Designing a minibinder for a Pediococcus DUF2785 protein

How does a small helical protein cover greasy side chains when charged ones lie all around them? Burying a leucine or phenylalanine is generally favorable, but taking water away from a charge is costly unless a polar partner replaces it. This site on the DUF2785 domain-containing protein from Pediococcus ethanolidurans poses that problem, with nonpolar patches set among many acidic residues and a few basic ones.

The target sequence is: MVHEKTLDLTNEDFDFMLAHIGDPDPKLRDETIYILFCRLFLENGGCLTREKAKLIVNKTLKHDRLFEGIEASEPNDLVFTRTFTALLYCIFLDVDTKENYQGFLSALQRKQLLDDAVLYLQKERDYRGFVIDKGWAHAPAHGGDFLDQAANHPQFGKTRVHDALKSLQTIILNVKTVFVADEESRFDNCIVAMLENEWLTGNQLVEWADKIDQRNAKLSFRDPLFLPRMHTWHVFLKSVYFKIKAKKLDDQVFASYIENILEQYYLQNGFI

The starting design, a 74-residue minibinder with three helices, is: MEGMTLEEQLAYLNEQLSEARANGASEETIAAILLAISETLRKIGKENAAKGKVSEEDQRSVQRAPRRSGAGRR

The predicted pose of the binder on its target:
């Protein structure tokens, strides 16, 4: 650790950083504030004392800006506060399992972070990617990162699987256009994590996916959202399929389900 | 100033941050000092990895931080 005589950031410094975590200026939000948090917690095992790391978590969770403005009827700049708070929460969960900060979260704080990880994407509706002059909002991706980080935490538990899958379902069934910036590959990472950690089985995935496929089948082909929604659903399935095969996760049940869904679609549409 | 180690530069920047706050400096000035602190931390990490090799696992931890979109790992 860096000695306090060398670097001794204060409450005012942390308050400034937290006040600007969602700044619409990406040079401040992303390149300065978020990266500084990464370096403070992670560089050389972290240069914050355990006490100051706890202080930052206490300040951050006191106001819980993950959901700030989330019910707005129109997209606005508060999305940057939400998504970069989600990224900060990833750091907290990550270092909670690492040598210098292992177990630094209270039981209540850990529960709150894990619960938030499976709730955020259920509520978020701002699916913008890059915003001109403001940079990446990218809530499906960063919420996906947060969910993936939570699924890799030892205390995630099987009880959060249903809400994790509901988070993904919400994106897939609410998207109004198509994603163009790897969003599906970001938000489906948690499925791989849940399979690897044995929170989730292939049979559970089939049951869940079949409900989504049946809901998509009810959408009229005349609806302008039909093709975009089918596109997102199928890109998601192909991404998960590839990752299961690439990582040699031996879950032939879900892999076979995906093969059948895609084959039936191609046959029905004359693509094969 | 000249010949300062990276840790000495970090201490200097920390003092500059404290003075800037005491003098009511603008948010722009505070942000610039924080960015300089952040870059100095990166350089300290890089220097330690080159010298010790024992800290390479810790260096990779920053590279594994949750990704900002569009950047990949930088």
């Amino acid at each position: 650790m860096v000695h306090e005589k060398t670097l001794d950031l204060t409450n005012e410094d942390f308050d400034f950083m937290l006040a600007h975590i969602g700044d619409p200026d990406p040079k401040l939000r992303d390149e300065t504030i978020y990266i500084l948090f990464c370096r403070l917690f992670l560089e050389n095992g972290g240069c914050l004392t355990r006490e100051k790391a706890k202080l930052i978590v206490n300040k951050t969770l006191k106001h819980d800006r993950l959901f700030e403005g989330i019910e707005a009827s129109e997209p606005n700049d508060l999305v940057f506060t939400r998504t970069f708070t989600a990224l900060l929460y990833c750091i907290f969960l990550d270092v909670d399992t690492k040598e210098n900060y292992q177990g630094f979260l209270s039981a209540l704080q850990r529960k709150q972070l894990l619960d938030d990880a499976v709730l955020y994407l259920q509520k978020e509706r701002d699916y913008r990617g890059f915003v001109i002059d403001k940079g990446w909002a990218h809530a499906p991706a960063h919420g996906g990162d947060f969910l993936d980080q939570a699924a890799n935490h030892p205390q995630f538990g099987k009880t959060r699987v249903h809400d994790a899958l509901k988070s993904l379902q919400t994106i897939i069934l609410n998207v109004k256009t198509v994603f163009v910036a790897d969003e599906e590959s970001r938000f489906d990472n948690c499925i791989v994590a849940m399979l690897e950690n044995e929170w989730l089985t292939g049979n559970q995935l089939v049951e869940w996916a079949d409900k989504i496929d049946q809901r998509n089948a009810k959408l009229s082909f005349r609806d302008p959202l039909f093709l975009p929604r089918m596109h997102t659903w199928h890109v998601f399935l192909k991404s998960v399929y590839f990752k299961i095969k690439a990582k040699k996760l031996d879950d032939q049940v879900f892999a076979s389900y995906i093969e059948n869904i895609l084959e039936q679609y191609y046959l029905q549409n004359g693509f094969i | 100033m000249e010949g300062m180690t990276l840790e000495e530069q970090l201490a200097y920047l920390n003092e500059q941050l404290s003075e800037a706050r005491a003098n009511g400096a603008s948010e722009e000035t505070i942000a610039a000092i924080l960015l300089a602190i952040s870059e100095t931390l990166r350089k300290i990490g890089k220097e330690n990895a080159a010298k010790g090799k024992v800290s390479e696992e810790d260096q990779r931890s920053v590279q594994r931080a949750p990704r900002r979109s569009g950047a990949g790992r930088r």

Structures and outcomes here are all computed, so each verdict reflects a modelled interface rather than an experiment. Each variant is made from, and compared with, the best design so far, called the parent. Residues belong to the binder unless marked as the target's.

1. What happens when N14S in helix 1 is paired with S38A in helix 2? The variant is a poorer predicted binder, and the starting design remains the parent. S14 keeps the hydrogen bond that N14 makes to the backbone of target D8, but fits less closely against that residue. A38 still touches target L36, yet lacks a hydroxyl, and the hydrogen bonding of S38 to target R39 disappears. Leaving that arginine without its serine partner is a plausible cost, though the edits are not tested separately.

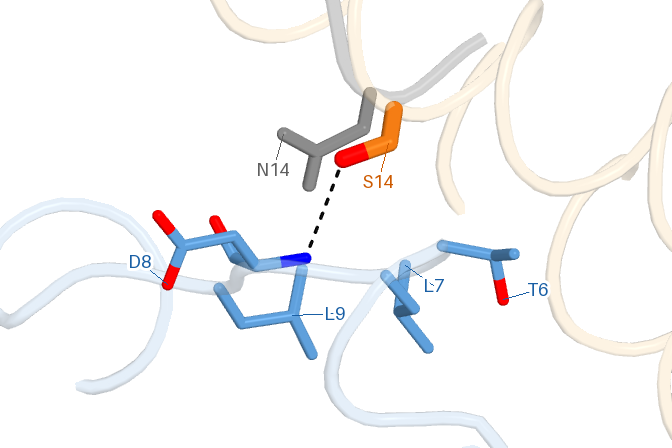
N14S is shown with target T6, L7, D8 and L9, with the old side chain gray, the new one orange and the target's residues blue. Only one of the repeated predictions is pictured each time, with dashes for its possible hydrogen bonds; some don't hold up in repeat predictions, and the text doesn't count them.

2. How do E57D and S61R, both in helix 3, affect the design? Predicted binding is essentially unchanged, and neither edit is kept. Neither acid at position 57 has a lasting contact with the target. S61 only grazes target L42, whereas the longer arginine reaches target K98, a meeting of positive side chains that probably offers little. The backbone hydrogen bond between A11 and target T6 is lost, as in variant 1, so it appears dispensable.

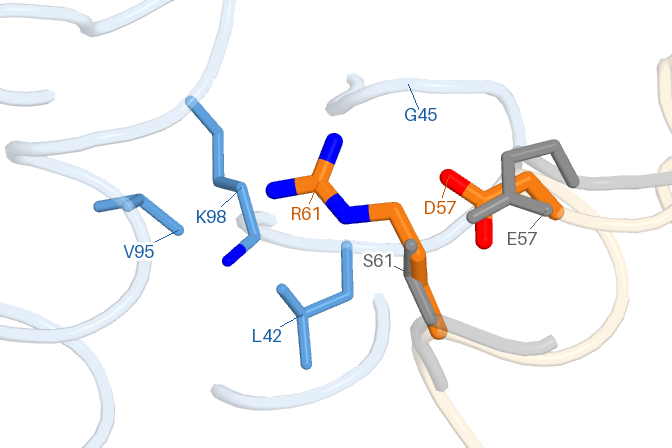
S61R and E57D are shown with target L42, G45, V95 and K98.

3. What if I30K in helix 2 joins S38A and S61R? The combination is predicted to weaken binding greatly, so the parent stands. R61 again meets target K98, and A38 again gives up the hydrogen bonding to target R39. K30 remains against target F16, but brings a charge to an aromatic surface that isoleucine covers with plain hydrocarbon. Helix 1 also loses contact with target T6 and D8 at A11 and N14. The lysine may compound the loss of serine, although no edit is isolated.

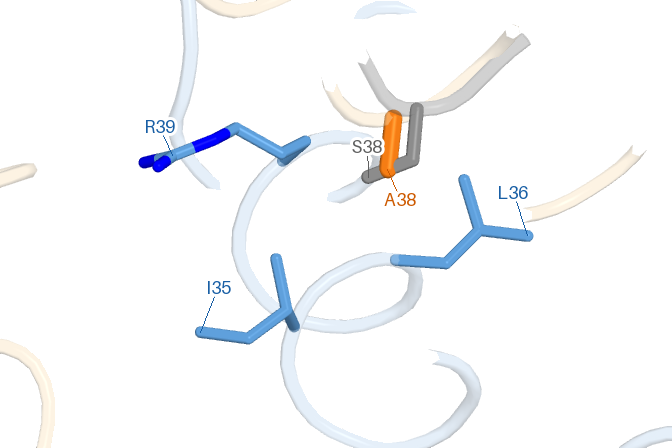
S38A is shown with target I35, L36 and R39.

4. Where do A11N, E27I and S38I lead? Their predicted effect is strongly negative, and all are discarded. In the parent, A11 lies against target T6, E27 against target F16, and S38 against target L36 while bonding to target R39. The variant cannot be placed reliably on the target, so its contacts are unknown. A branched isoleucine could crowd position 38 as well as remove its hydroxyl, which would fit the earlier losses involving S38A.

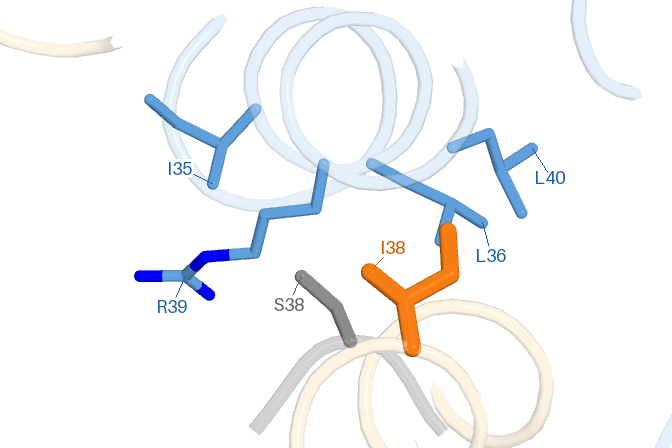
S38I, with the variant laid onto the parent's pose, is shown with target I35, L36, R39 and L40.

5. What follows from L35Y in helix 2, R68Q in helix 3 and G70M in the tail? The predicted effect is neutral, leaving the parent in place. Tyrosine rests on target T32 much as leucine does. Q68 trades the arginine's salt bridge to target D30, and its contact with target Y34 and I35, for contact with target W136. M70 finds no steady partner. New contacts elsewhere, with target V2 and L87, may offset the lost bridge.

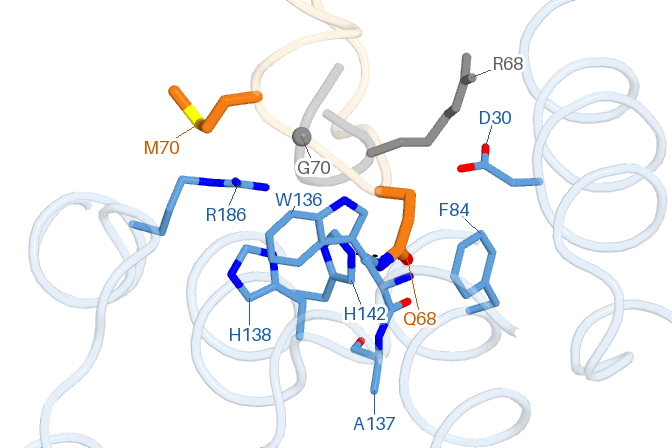
R68Q and G70M are shown with target residues including D30, F84, W136 and R186.

6. How does the pair E7Q and A31S fare? It is predicted neither to boost nor to diminish binding, and is not carried forward. In helix 1, Q7 turns a glancing contact with target T6 into a hydrogen bond, while L10 loses its hold on that threonine. In helix 2, S31 merely skims target F16, L28 and T32, as alanine does. These look like small exchanges at the rim of the interface.

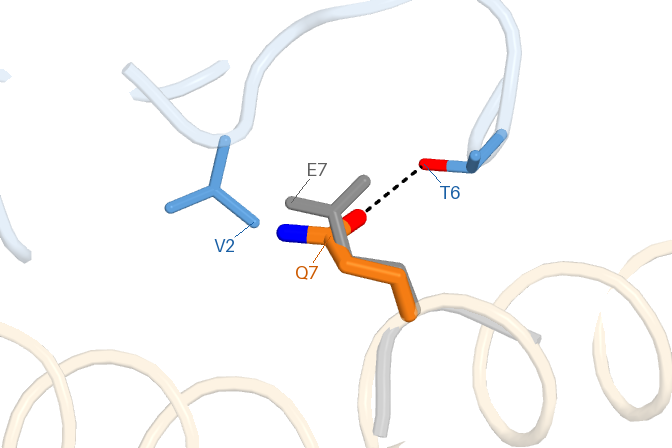
E7Q is shown with target V2 and T6.

7. What comes of combining R42Y in helix 2 with V62K and A65I in helix 3? The variant is about as good a predicted binder as the parent, which is retained. Y42 stays against target R39 without the like-charge pairing. K62 leaves target L42 and forms a salt bridge with target E43, while I65 reaches beyond alanine to engage target L42, I91 and D94. However, E39 loses its salt bridge to target R39. Gains and losses may cancel, and added contacts evidently need not improve a prediction.

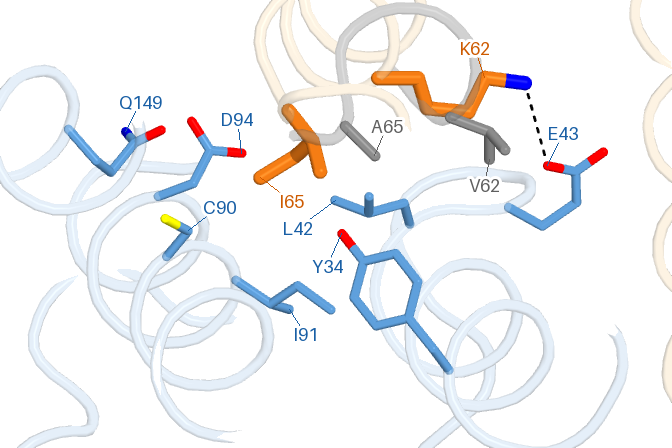
A65I and V62K are shown with target residues including L42, E43, I91 and D94.

8. What do L10Q, I30L and Q59Y, one in each helix, do together? They leave predicted binding about level and are set aside. Q10 lies along target T6 and L7 as leucine does, and Y59 only brushes target E43 from a position previously out of contact. L30 preserves the nonpolar cover on target F16, which may be why it is tolerated when the variant containing K30 fares so badly.

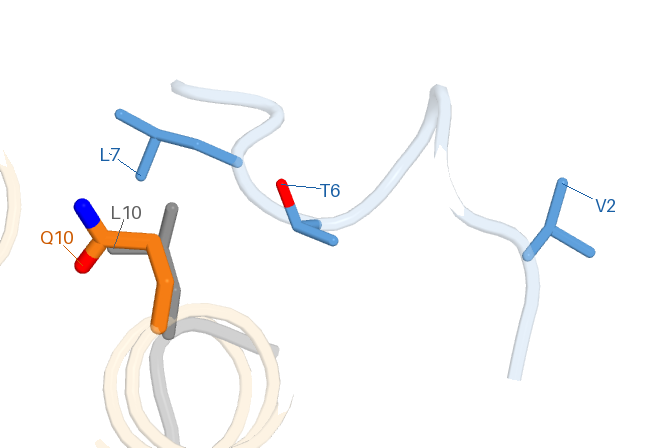
L10Q is shown with target V2, T6 and L7.

9. What is the result of shortening helix 2 side chains with E39D and L41V? No appreciable change in binding is predicted, so the parent continues. D39 no longer makes the glutamate's salt bridge with target R39. V41 keeps contact with target R39 and C47, exchanging target L7 for target E43. The bridge from position 39 thus seems less important than the hydrogen bonding from S38 to the same arginine.

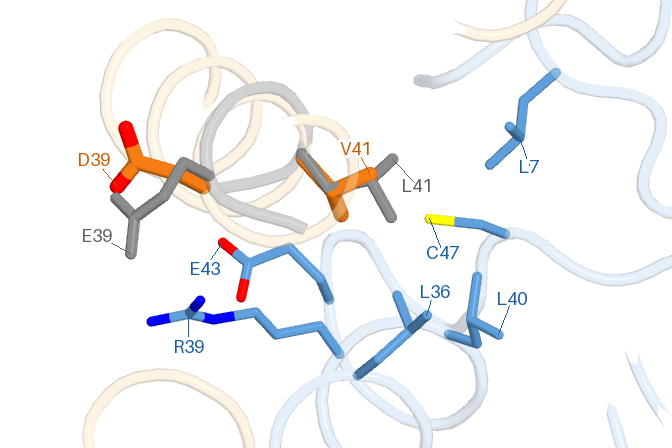
L41V and E39D are shown with target L7, L36, R39, L40, E43 and C47.

10. How does the design respond to E7S and R21E in helix 1? It becomes a far poorer predicted binder, and both edits are dropped. In the parent, E7 hardly meets target T6, whereas R21 lies against target E12 and D13 and forms a salt bridge with the latter. The variant has no trustworthy modelled placement. Repulsion between E21 and those acids is the likeliest explanation, especially since position 7 tolerates glutamine, but E7S cannot be excluded.

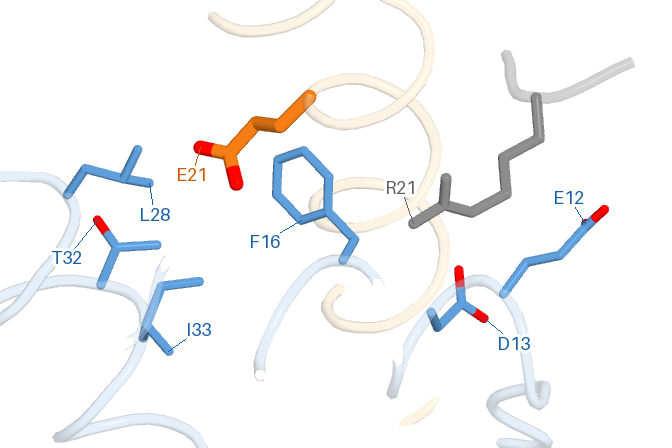
R21E, with the variant laid onto the parent's pose, is shown with target residues including E12, D13 and F16.

11. What happens when helix 3 takes S61R, A65L and R67Y? These edits are predicted to strengthen binding, and the variant becomes the parent. R61 now forms a salt bridge with target D94, despite the nearby positive charge of target K98. L65 settles against target C38 and L42, which alanine scarcely reaches. Y67 loses the backbone hydrogen bond of R67 to target R186, but R68 takes it up and also bonds to target H142 and Q149. P66 leaves target Y34 and C90. Since S61R brings no gain in variant 2, nor a larger residue 65 in variant 7, the benefit may come from the combined resettling of this helix.

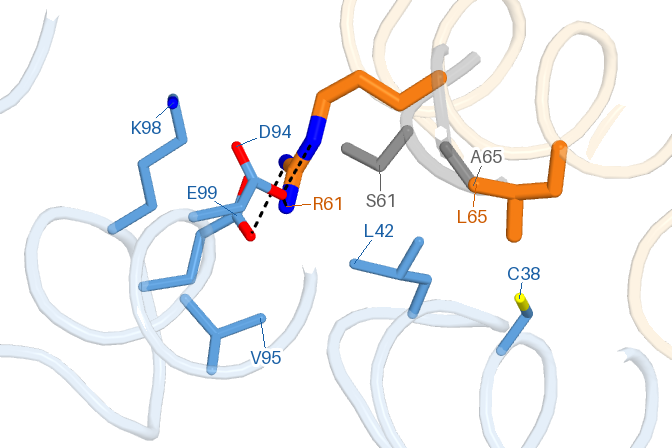
S61R and A65L are shown with target C38, L42, D94, V95, K98 and E99.

12. On this parent, what is the effect of L35Y and P66T? The predicted effect is positive, and both edits pass into the new parent. Y35 keeps the contact with target T32 and extends to target E31. P66 rests on target I35, while T66 only grazes that area. Its neighbor L65 leaves target C38 but gains contact with target C90 and a backbone hydrogen bond to target Y34. Removing proline may let helix 3 sit more comfortably. L35Y also occurs in neutral variant 5, which hints at a role for P66T, but the differing backgrounds prevent firm credit.

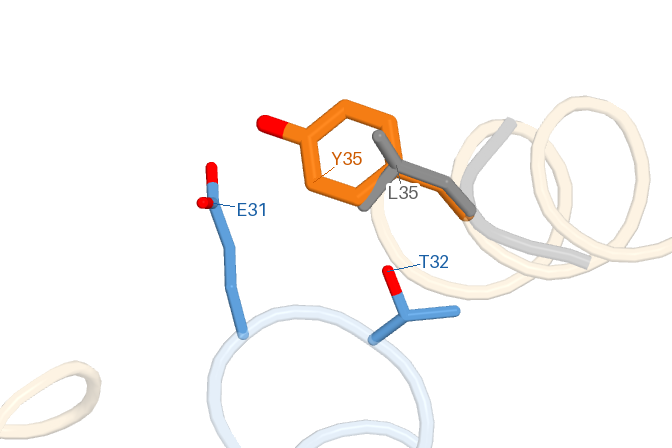
L35Y is shown with target E31 and T32.

13. What if arginines are replaced through R42H and R61A? Predicted binding holds about steady, and the parent is unchanged. H42 stays against target R39, eases the like-charge pairing and hydrogen bonds to target E43. A61 loses the salt bridge to target D94, but R64 forms one instead. This substitution by a neighbor may conceal the cost of removing R61.

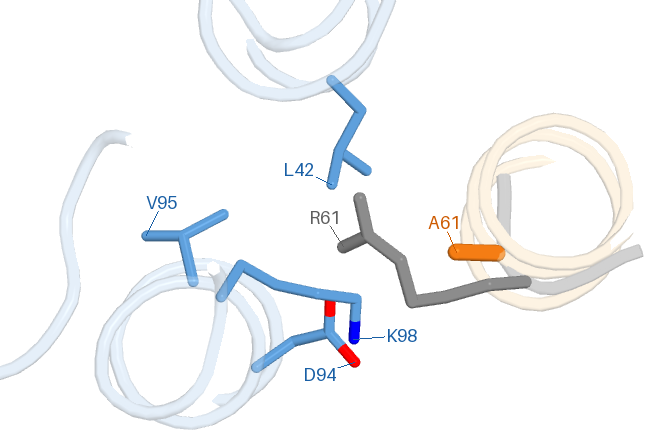
R61A is shown with target L42, D94, V95 and K98.

14. How do A11N and R61W compare with the parent? The variant is a comparable predicted binder and is not adopted. N11 touches target T6 as alanine does, making A11N a less likely cause of the loss in variant 4. W61 replaces the salt bridge to target D94 with a hydrogen bond and places no charge beside target K98. Giving up both attraction and repulsion may roughly balance.

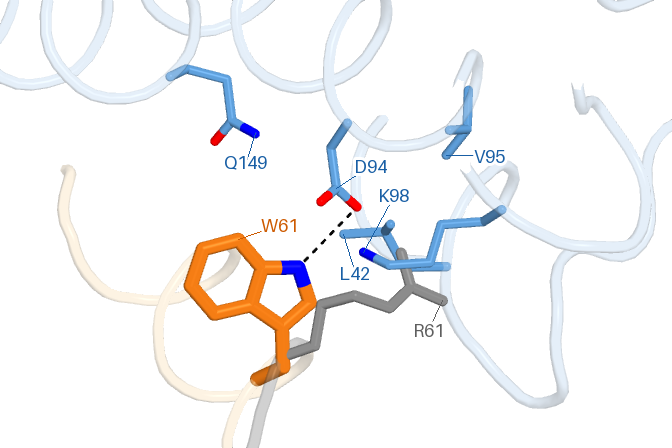
R61W is shown with target L42, D94, V95, K98 and Q149.

The best design overall is variant 12, which carries L35Y, S61R, A65L, P66T and R67Y. It is a better predicted binder than the start, and its interface is modelled with confidence.

Its sequence is: MEGMTLEEQLAYLNEQLSEARANGASEETIAAILYAISETLRKIGKENAAKGKVSEEDQRRVQRLTYRSGAGRR

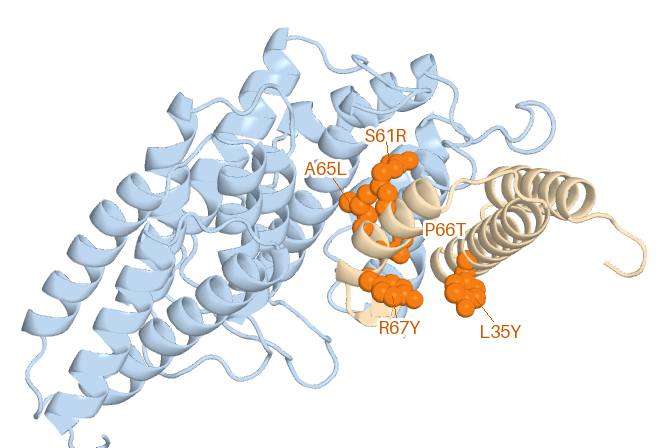
The whole final complex is shown with the target pale blue, the binder pale orange and the side chains that differ from the start as orange spheres.

What, then, does this target want? Along helices 1 and 2, the predictions favor a positive residue at 21, facing target E12 and D13, and a small hydrogen-bonding serine at 38, facing target R39. Around them, nonpolar I30 and L34 cover target F16, while I37 and L41 cover target L7. Tyrosine at 35 can span target E31 and T32.

In helix 3, the predictions favor L65 against target L42 and C90, in combination with R61, T66 and Y67. This arrangement places R68 by target D145 and D148. Target D94 accepts different partners, and positions 7, 10, 39, 42 and 61 tolerate change in at least some combinations. Because edits always come in groups, the cautions are inferences: the predictions favor avoiding an acid at 21, a charge at 30, and any side chain at 38 that gives up the hydrogen bonding to target R39.